Engineer: What does the starting design look like? It is an antibody Fv against a bacterial nucleotidyltransferase domain-containing protein, with each chain numbered sequentially rather than by an antibody scheme.

Target: MLEGKEARQHVVEALRQALPDLLAVYGFGSRVHGTATPDSDWDLAILVPGKVDPARLWDLAGDLADVLGSTVDLVDLRAASTVLQYQVITTGERWWRRDSRADLYETAILSEKTALDEARAGLIGDILREGRVYGR

Starting design, heavy chain (HC) then light chain (LC): VH: EVQLVESGGGLVQPGGSLRLSCAASGFTFSDYSMNWVRQAPGKGLEWVSYINNAGILTYYADSVKGRFTISRDNAKNSLYLQMNSLRAEDTAVYYCARGEGFPIGFFSMDHWGQGTLVTVSS VL: DIQLTQSPSSLSASVGDRVTITCQASQDISGPINWYQQKPGKAPKLLIYDISILQTGVPSRFSGSGSGTDFTFTISSLQPEDIATYYCQQVDLSFRRTFGGGTKVEIK

Backbone model:
């Protein structure tokens, strides 16, 4: 059973081997915030140029769990919601990147979240001015 | 089958306005970012504008910023380009082009309409 | 502003020839390079995205490679249906898209 830096290194190496076009690997959740127990899930995200087949993603998560000794939740970052994407890149850790394409995708995620927040702020302002619920 | 059909092109004088439309079918329009790309007669491709799937994030080429406005109506499966203060150099075939089906586009344009011609001439 | 310079601007080759087109960026780019085919009188078609990945349904004779400022597009064995103009395209950190000037490919 691997822990800490050794576990991170194994995760990165395994994912790079399995996904030749991999652009980045992220850890998030309790394993990167210092609140994990030995039984805590591993929350991991990957960035690839395309989408990863969900069945393949599930198989990779299983392979990683066998080595790490705990359940792995492996997220295809580009297929995730804007909120989850933002959470991963702002509160998680980037364990590896191939090149600056990872930075472009992260910048795009931040831009999407900023636009979403601005739209929601306008909606809340409309509710306060008019006393009605917006967005139906 | 994915289809994108542009309309609204025509002849307009410099300083005039036109509104282009793109009708989308054969896919879930609200899942995809969209682009406008233009091509002047006998010239290469020039990207014009981008809009995300939700219609809340937009980008423009410097040559059109402040004059053109991209928008979409997901209930009508339609993309629009409002073009104001038109100039002779805006003369081109305008293509509607679909981005990727993620909240973040893949930065490529995987399906294109056949285009609509805009001519800006005295 | 990032500029993409394609070379050559045009070429003629025989059926079966290997064709190579280059795309040079004015500075290191952080985003993907995509390649499009435009046949005469038709809309562009995406062939390759993110430097080297073939779009679904694109024949394996098409390929892409490169890094930094220098990118290449290759047709391993030119076919009559490959007569077209080919464009490279990039996205910069301001999310502007830029196309190369195009390369017209003809059969001898």
């Amino acid at each position: 059973m691997l822990e800490g830096k050794e576990a991170r290194q194994h995760v990165v190496e395994a994912l790079r081997q399995a996904l030749p076009d991999l652009l980045a690997v992220y850890g998030f959740g309790s394993r990167v915030h210092g609140t994990a127990t030995p039984d805590s899930d591993w929350d991991l995200a990957i960035l690839v140029p395309g989408k990863v087949d969900p069945a393949r993603l599930w198989d990779l998560a299983g392979d990683l769990a066998d080595v790490l000794g705990s359940t792995v939740d492996l997220v295809d970052l580009r297929a995730a919601s804007t909120v989850l994407q933002y959470q991963v890149i702002t509160t998680g850790e980037r364990w590896w990147r191939r090149d600056s394409r990872a930075d472009l995708y992260e910048t795009a995620i931040l831009s999407e979240k900023t636009a979403l927040d601005e739209a929601r702020a306008g909606l809340i302002g409309d509710i306060l001015r008019e006393g009605r619920v917006y967005g139906r | 089958e994915v289809q994108l059909v542009e309309s609204g092109g025509g002849l307009v004088q410099p300083g005039g306005s036109l509104r282009l439309s793109c009708a989308a079918s054969g896919f879930t329009f609200s899942d995809y970012s969209m682009n406008w790309v233009r091509q002047a007669p006998g010239k290469g491709l020039e990207w014009v504008s981008y809009i995300n799937n939700a219609g809340i994030l937009t980008y423009y080429a410097d040559s059109v910023k402040g004059r053109f406005t991209i928008s979409r109506d997901n209930a009508k499966n339609s993309l629009y380009l409002q073009m104001n203060s038109l100039r002779a150099e805006d003369t081109a075939v305008y293509y509607c082009a679909r981005g990727e089906g993620f909240p973040i586009g893949f930065f490529s344009m995987d399906h294109w309409g056949q285009g609509t011609l805009v001519t800006v001439s005295s | 502003d990032i500029q993409l310079t394609q070379s050559p601007s045009s070429l003629s080759a025989s059926v079966g020839d290997r064709v190579t087109i280059t795309c040079q960026a004015s500075q290191d780019i952080s985003g993907p390079i995509n390649w499009y085919q435009q046949k005469p009188g038709k809309a562009p078609k995406l062939l390759i995205y993110d430097i080297s990945i073939l779009q679904t349904g694109v024949p394996s004779r098409f390929s892409g490679s490169g890094s930094g400022t220098d990118f290449t597009f290759t047709i391993s064995s030119l076919q009559p249906e490959d007569i077209a103009t080919y464009y490279c395209q990039q996205v910069d950190l301001s999310f502007r898209r830029t196309f190369g000037g195009g390369t017209k490919v003809e059969i001898k």

Analyst: It lies mostly along a target helix. HC Ile56 and Leu57 cover the stretch from Ser111 to Ala119, while HC Phe107, LC Leu93 and LC Phe95 gather around the target's Leu104. Beside the helix, HC Phe106 meets the target's Pro49 and Arg78. Every structure and outcome here is computed, and none is measured.

Engineer: The first step is LC D92Y, in CDR-L3, where the aspartate only grazes the target's Leu104. What happens?

Analyst: Predicted affinity falls sharply, and no reliable pose emerges. So faint a contact doesn't explain that; perhaps the aspartate helps shape its loop.

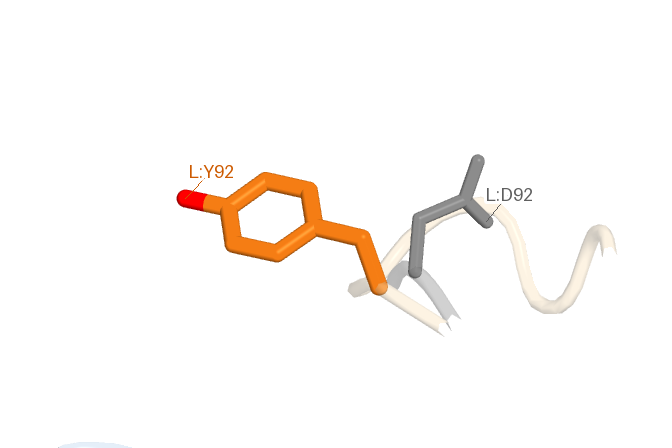
LC D92Y, with no target residue near enough to draw; close-ups show old side chains in gray, new ones in orange and target residues in blue. Each close-up shows one of several predicted models, with close polar atoms joined by dashes; some don't hold up in repeat predictions, and the text doesn't count them.

Engineer: What about LC G31D with LC F95Y? Gly31, in CDR-L1, brushes the target's Arg101 and Leu104, and Phe95 rests on its Leu104, Thr107 and Ala108.

Analyst: The pair is expected to hurt badly, leaving the placement uncertain. A new charge or hydroxyl near that largely nonpolar patch could be costly, but the two can't be separated.

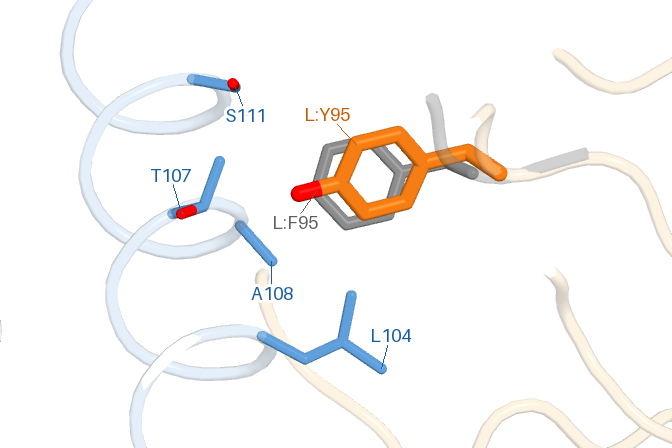
LC F95Y with target Leu104, Thr107, Ala108 and Ser111.

Engineer: HC Gly101, in CDR-H3, has no consistent target contact. How does HC G101F fare?

Analyst: Predicted affinity stays about level. The ring lies against the target's Lys51, a contact that apparently adds little, so the glycine stays.

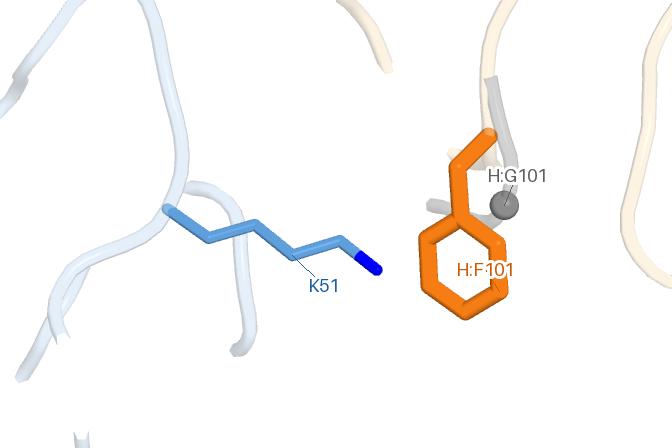
HC G101F with target Lys51.

Engineer: And HC A54Q, in CDR-H2? That alanine also has no lasting contact.

Analyst: It is predicted to be tolerated, without gain, and isn't kept. The glutamine just skims the target's Leu116, probably too peripheral a touch to matter.

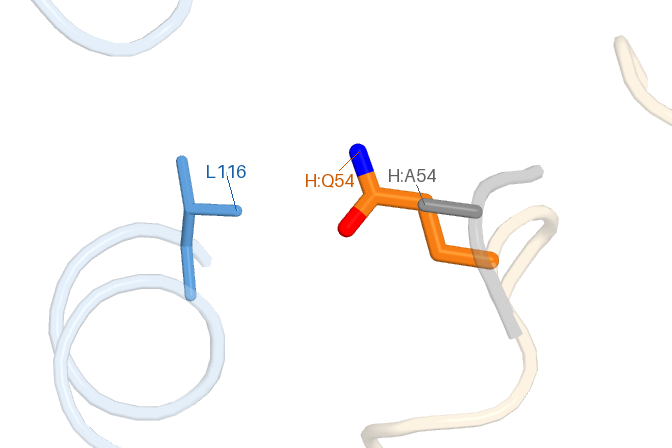
HC A54Q with target Leu116.

Engineer: Next is HC F107Y. This CDR-H3 phenylalanine sits against the target's Leu104, Tyr105 and Ala108.

Analyst: It underperforms severely in silico, with no dependable pose. Only a hydroxyl is added, which suggests a snug, nonpolar site where a polar group would shed water without finding a partner.

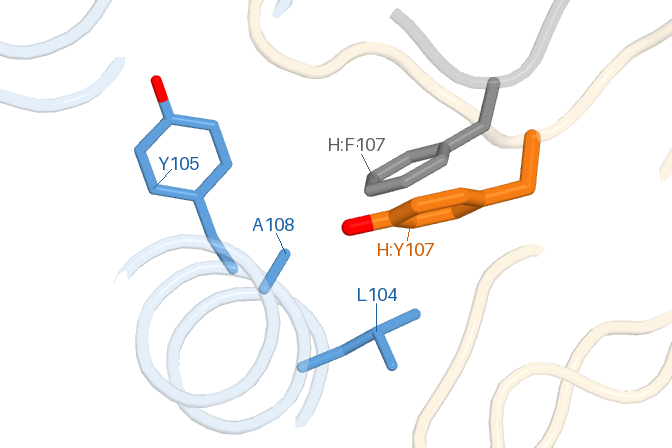
HC F107Y with target Leu104, Tyr105 and Ala108.

Engineer: Suppose LC G31L comes with LC I53N. The glycine lightly touches the target's Arg101 and Leu104, and the CDR-L2 isoleucine leans on its Pro49.

Analyst: Together they are computed to be strongly unfavorable, and the complex has no settled arrangement. Leucine may crowd the helix, or asparagine may be a poor cover for proline's hydrocarbon ring. Either could be responsible.

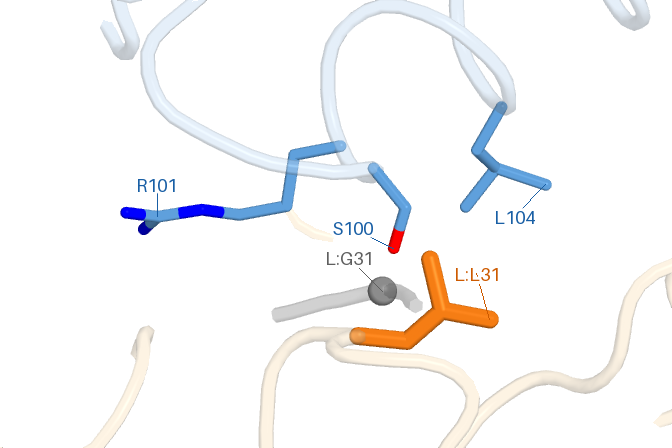
LC G31L with target Ser100, Arg101 and Leu104.

Engineer: LC Asp50, also in CDR-L2, contacts the target's Pro49 and forms a salt bridge with its Arg101. What does LC D50Y do?

Analyst: It is predicted to be very damaging, and no convincing pose remains. Tyrosine is bulkier and uncharged, so losing the charge pair is a likely cause, perhaps along with crowding.

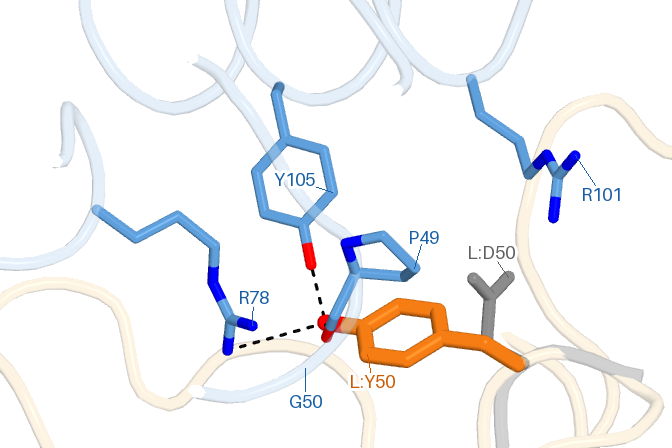
LC D50Y with target Pro49, Gly50, Arg78, Arg101 and Tyr105.

Engineer: How about HC N52E plus LC G31S? The CDR-H2 asparagine hydrogen-bonds to the target's Glu112, and the glycine is again just within reach of its Arg101 and Leu104.

Analyst: Predicted affinity drops steeply, with no trustworthy placement. Glutamate would trade a hydrogen-bond donor for a negative charge facing another, which plausibly repels, though the serine may contribute.

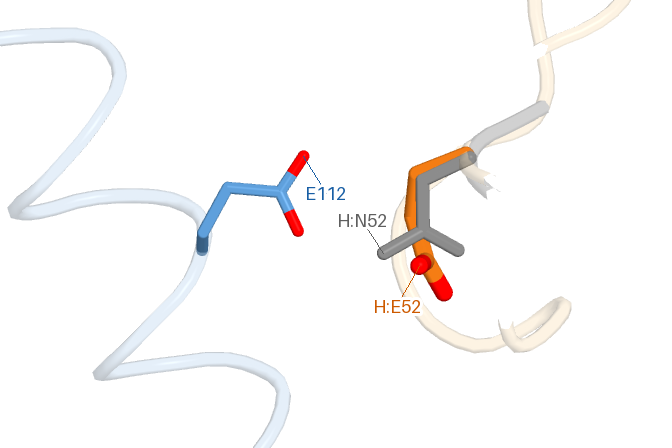
HC N52E with target Glu112, the variant laid onto the earlier design's pose.

Engineer: Then comes LC L93F, in CDR-L3, where leucine lies against the target's Leu104.

Analyst: That is expected to help, and it becomes the running best. Phenylalanine keeps the contact with Leu104 and extends to the target's Asp103 and Thr107. The broader ring probably covers more of the helix while keeping the site nonpolar.

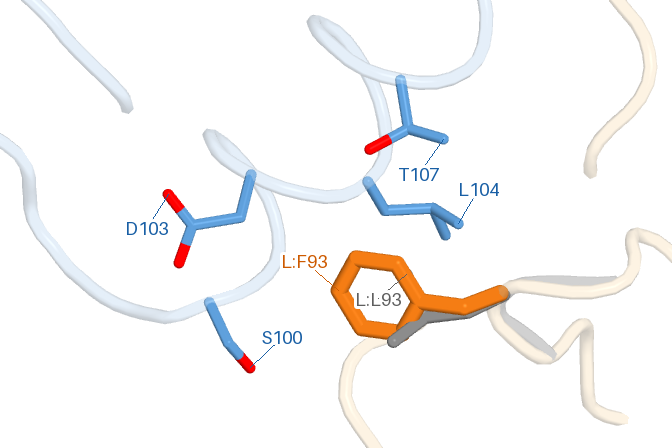
LC L93F with target Ser100, Asp103, Leu104 and Thr107.

Engineer: On that background, what do HC P103D and HC I104W do? In CDR-H3, the proline grazes the target's Arg78, Ala80 and Glu112, and the isoleucine now rests on its Ile109.

Analyst: The pair outperforms the running best in silico, and both carry forward. HC Asp103 brushes the target's Lys51, and HC Trp104 makes a backbone hydrogen bond to its Arg78. LC Ser30 gives up a backbone hydrogen bond with the target's Arg101 but meets its Asp99, while LC Pro32 settles onto its Leu104. Removing the rigid proline may let CDR-H3 rearrange, but neither replacement can take the credit alone.

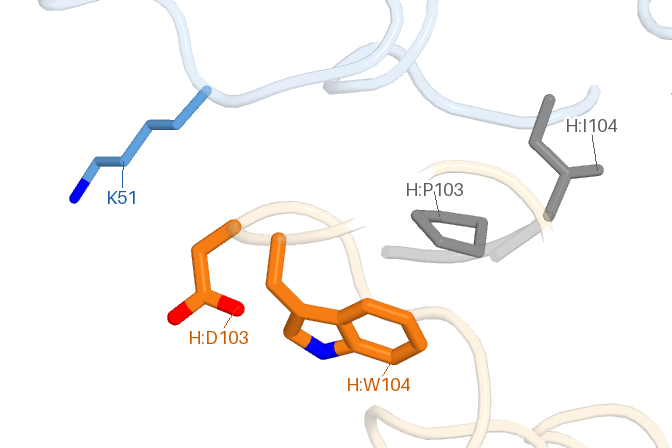
HC I104W and HC P103D with target Lys51, the old binder laid onto the new pose.

Engineer: LC Ile29, in CDR-L1, has a backbone hydrogen bond to the target's Ser100 at this point. What follows from LC I29N?

Analyst: It is computed to be highly unfavorable. The asparagine holds no stable contact, and LC Ser30 and Pro32 lose the packing they had just gained. The isoleucine side chain probably braces the loop, positioning its neighbors.

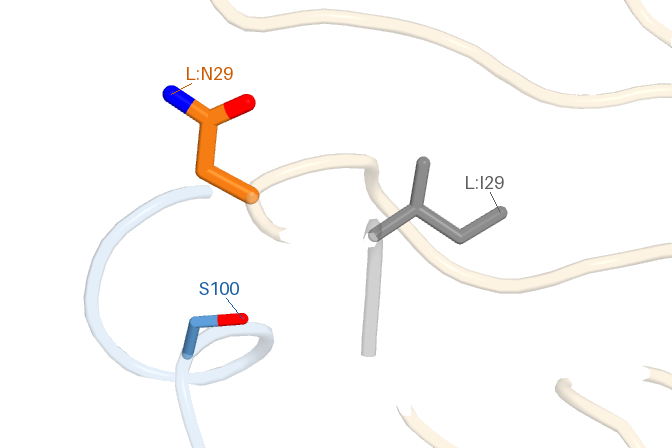
LC I29N with target Ser100.

Engineer: And LC V91I? That CDR-L3 valine only skims the target's Leu104.

Analyst: There is no real change in predicted affinity, so valine stays. Isoleucine touches Leu104 just as lightly, and LC Phe93 slips off the target's Thr107. The extra carbon seems to fill nothing useful.

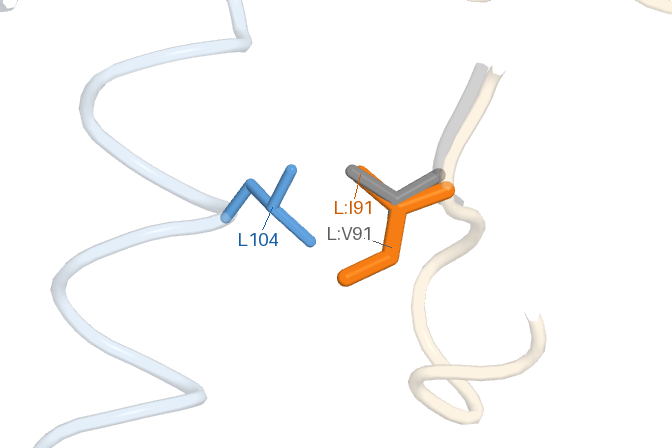
LC V91I with target Leu104.

Engineer: What of HC W104T, replacing the tryptophan with the backbone hydrogen bond to the target's Arg78?

Analyst: Predicted affinity rises, making this the running best. Threonine keeps that bond and adds another to Arg78. HC Gly101 also gains a backbone hydrogen bond to Arg78, HC Phe102 meets the target's Ala79, and HC Phe106 bonds backbone to backbone with its Pro49. Some packing by LC Ser30 and Pro32 is lost. A small hydroxyl-bearing side chain likely lets CDR-H3 close around the arginine.

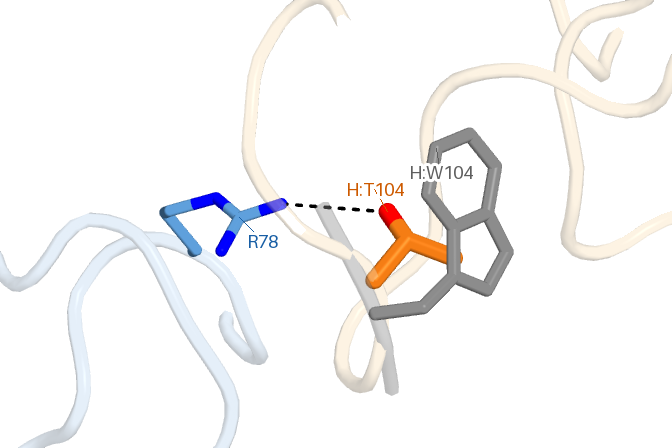
HC W104T with target Arg78.

Engineer: With HC Gly101 now bonded to the target's Arg78, how does HC G101H go?

Analyst: It is expected to hurt greatly. Histidine finds no persistent contact. HC Glu100 loses its salt bridge to the target's Arg78, HC Phe106 leaves its Arg101 and HC Ile56 leaves its Ala119, although LC Pro32 regains packing. Phenylalanine was tolerated here before the loop changed, so the need for glycine may belong to this newer loop shape.

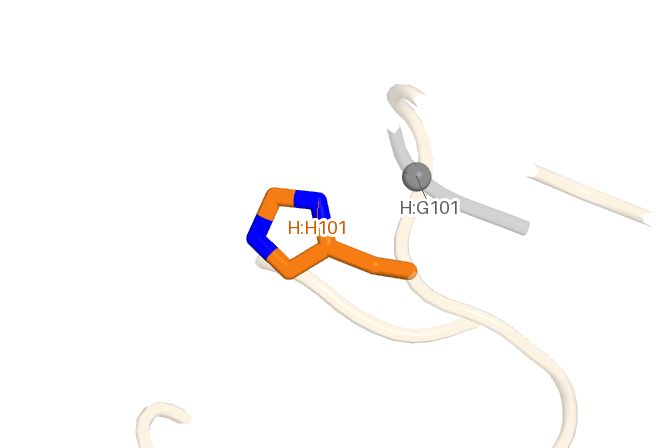
HC G101H, with no target residue near enough to draw.

Engineer: Consider HC F107Q with LC G31F. The phenylalanine still lies on the target's Leu104, Tyr105 and Ala108, and the glycine faintly contacts its Arg101 and Leu104.

Analyst: The combination underperforms by a wide margin in silico and yields no reliable pose. Glutamine, like tyrosine earlier, would bring a polar group to a nonpolar site, though the bulk at LC position 31 could also matter.

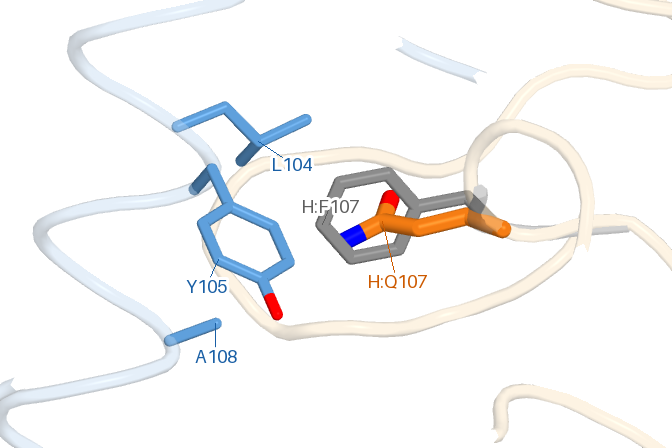
HC F107Q with target Leu104, Tyr105 and Ala108, the variant laid onto the earlier design's pose.

Engineer: Which design comes out best overall?

Analyst: The one carrying LC L93F, HC P103D and HC I104T, the last reached by way of tryptophan. Its predicted binding is far better than the start's, and its interface is modelled with confidence.

Final design: VH: EVQLVESGGGLVQPGGSLRLSCAASGFTFSDYSMNWVRQAPGKGLEWVSYINNAGILTYYADSVKGRFTISRDNAKNSLYLQMNSLRAEDTAVYYCARGEGFDTGFFSMDHWGQGTLVTVSS VL: DIQLTQSPSSLSASVGDRVTITCQASQDISGPINWYQQKPGKAPKLLIYDISILQTGVPSRFSGSGSGTDFTFTISSLQPEDIATYYCQQVDFSFRRTFGGGTKVEIK

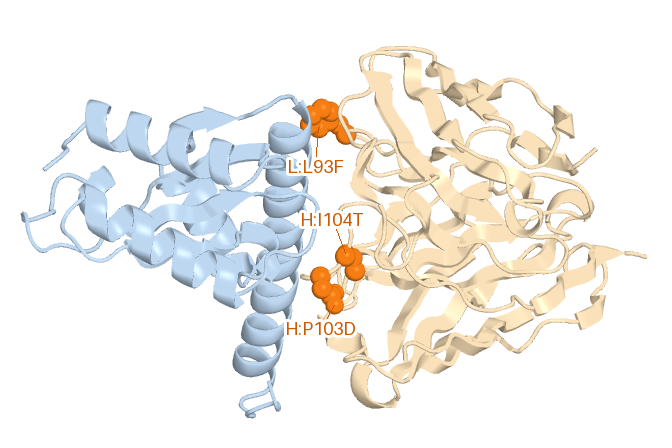
The whole final complex, with the target pale blue, the binder pale orange and side chains that differ from the start as orange spheres.

Engineer: So what does this target want from a binder?

Analyst: The predictions favor nonpolar rings on the helix around the target's Leu104 and Ala108: phenylalanine at HC 107, LC 93 and LC 95. Aliphatic HC Ile56 and Leu57 cover the helix farther along, and HC Phe106 and LC Ile53 cover the target's Pro49.

Around that core, they favor matched polar partners: LC Asp50 for the target's Arg101, HC Asn52 for its Glu112, and HC Glu100, Gly101 and a small Thr104 for its Arg78.

They argue against polar groups at HC 107, losing the LC Asp50 charge, histidine at HC 101 in the final loop, and disturbing LC Ile29 or Asp92, which may support their loops. An acid facing the target's Glu112 and any side chain at LC 31 also look risky, though those replacements only appear in pairs. Extra bulk at HC 54 or LC 91 brings no predicted gain.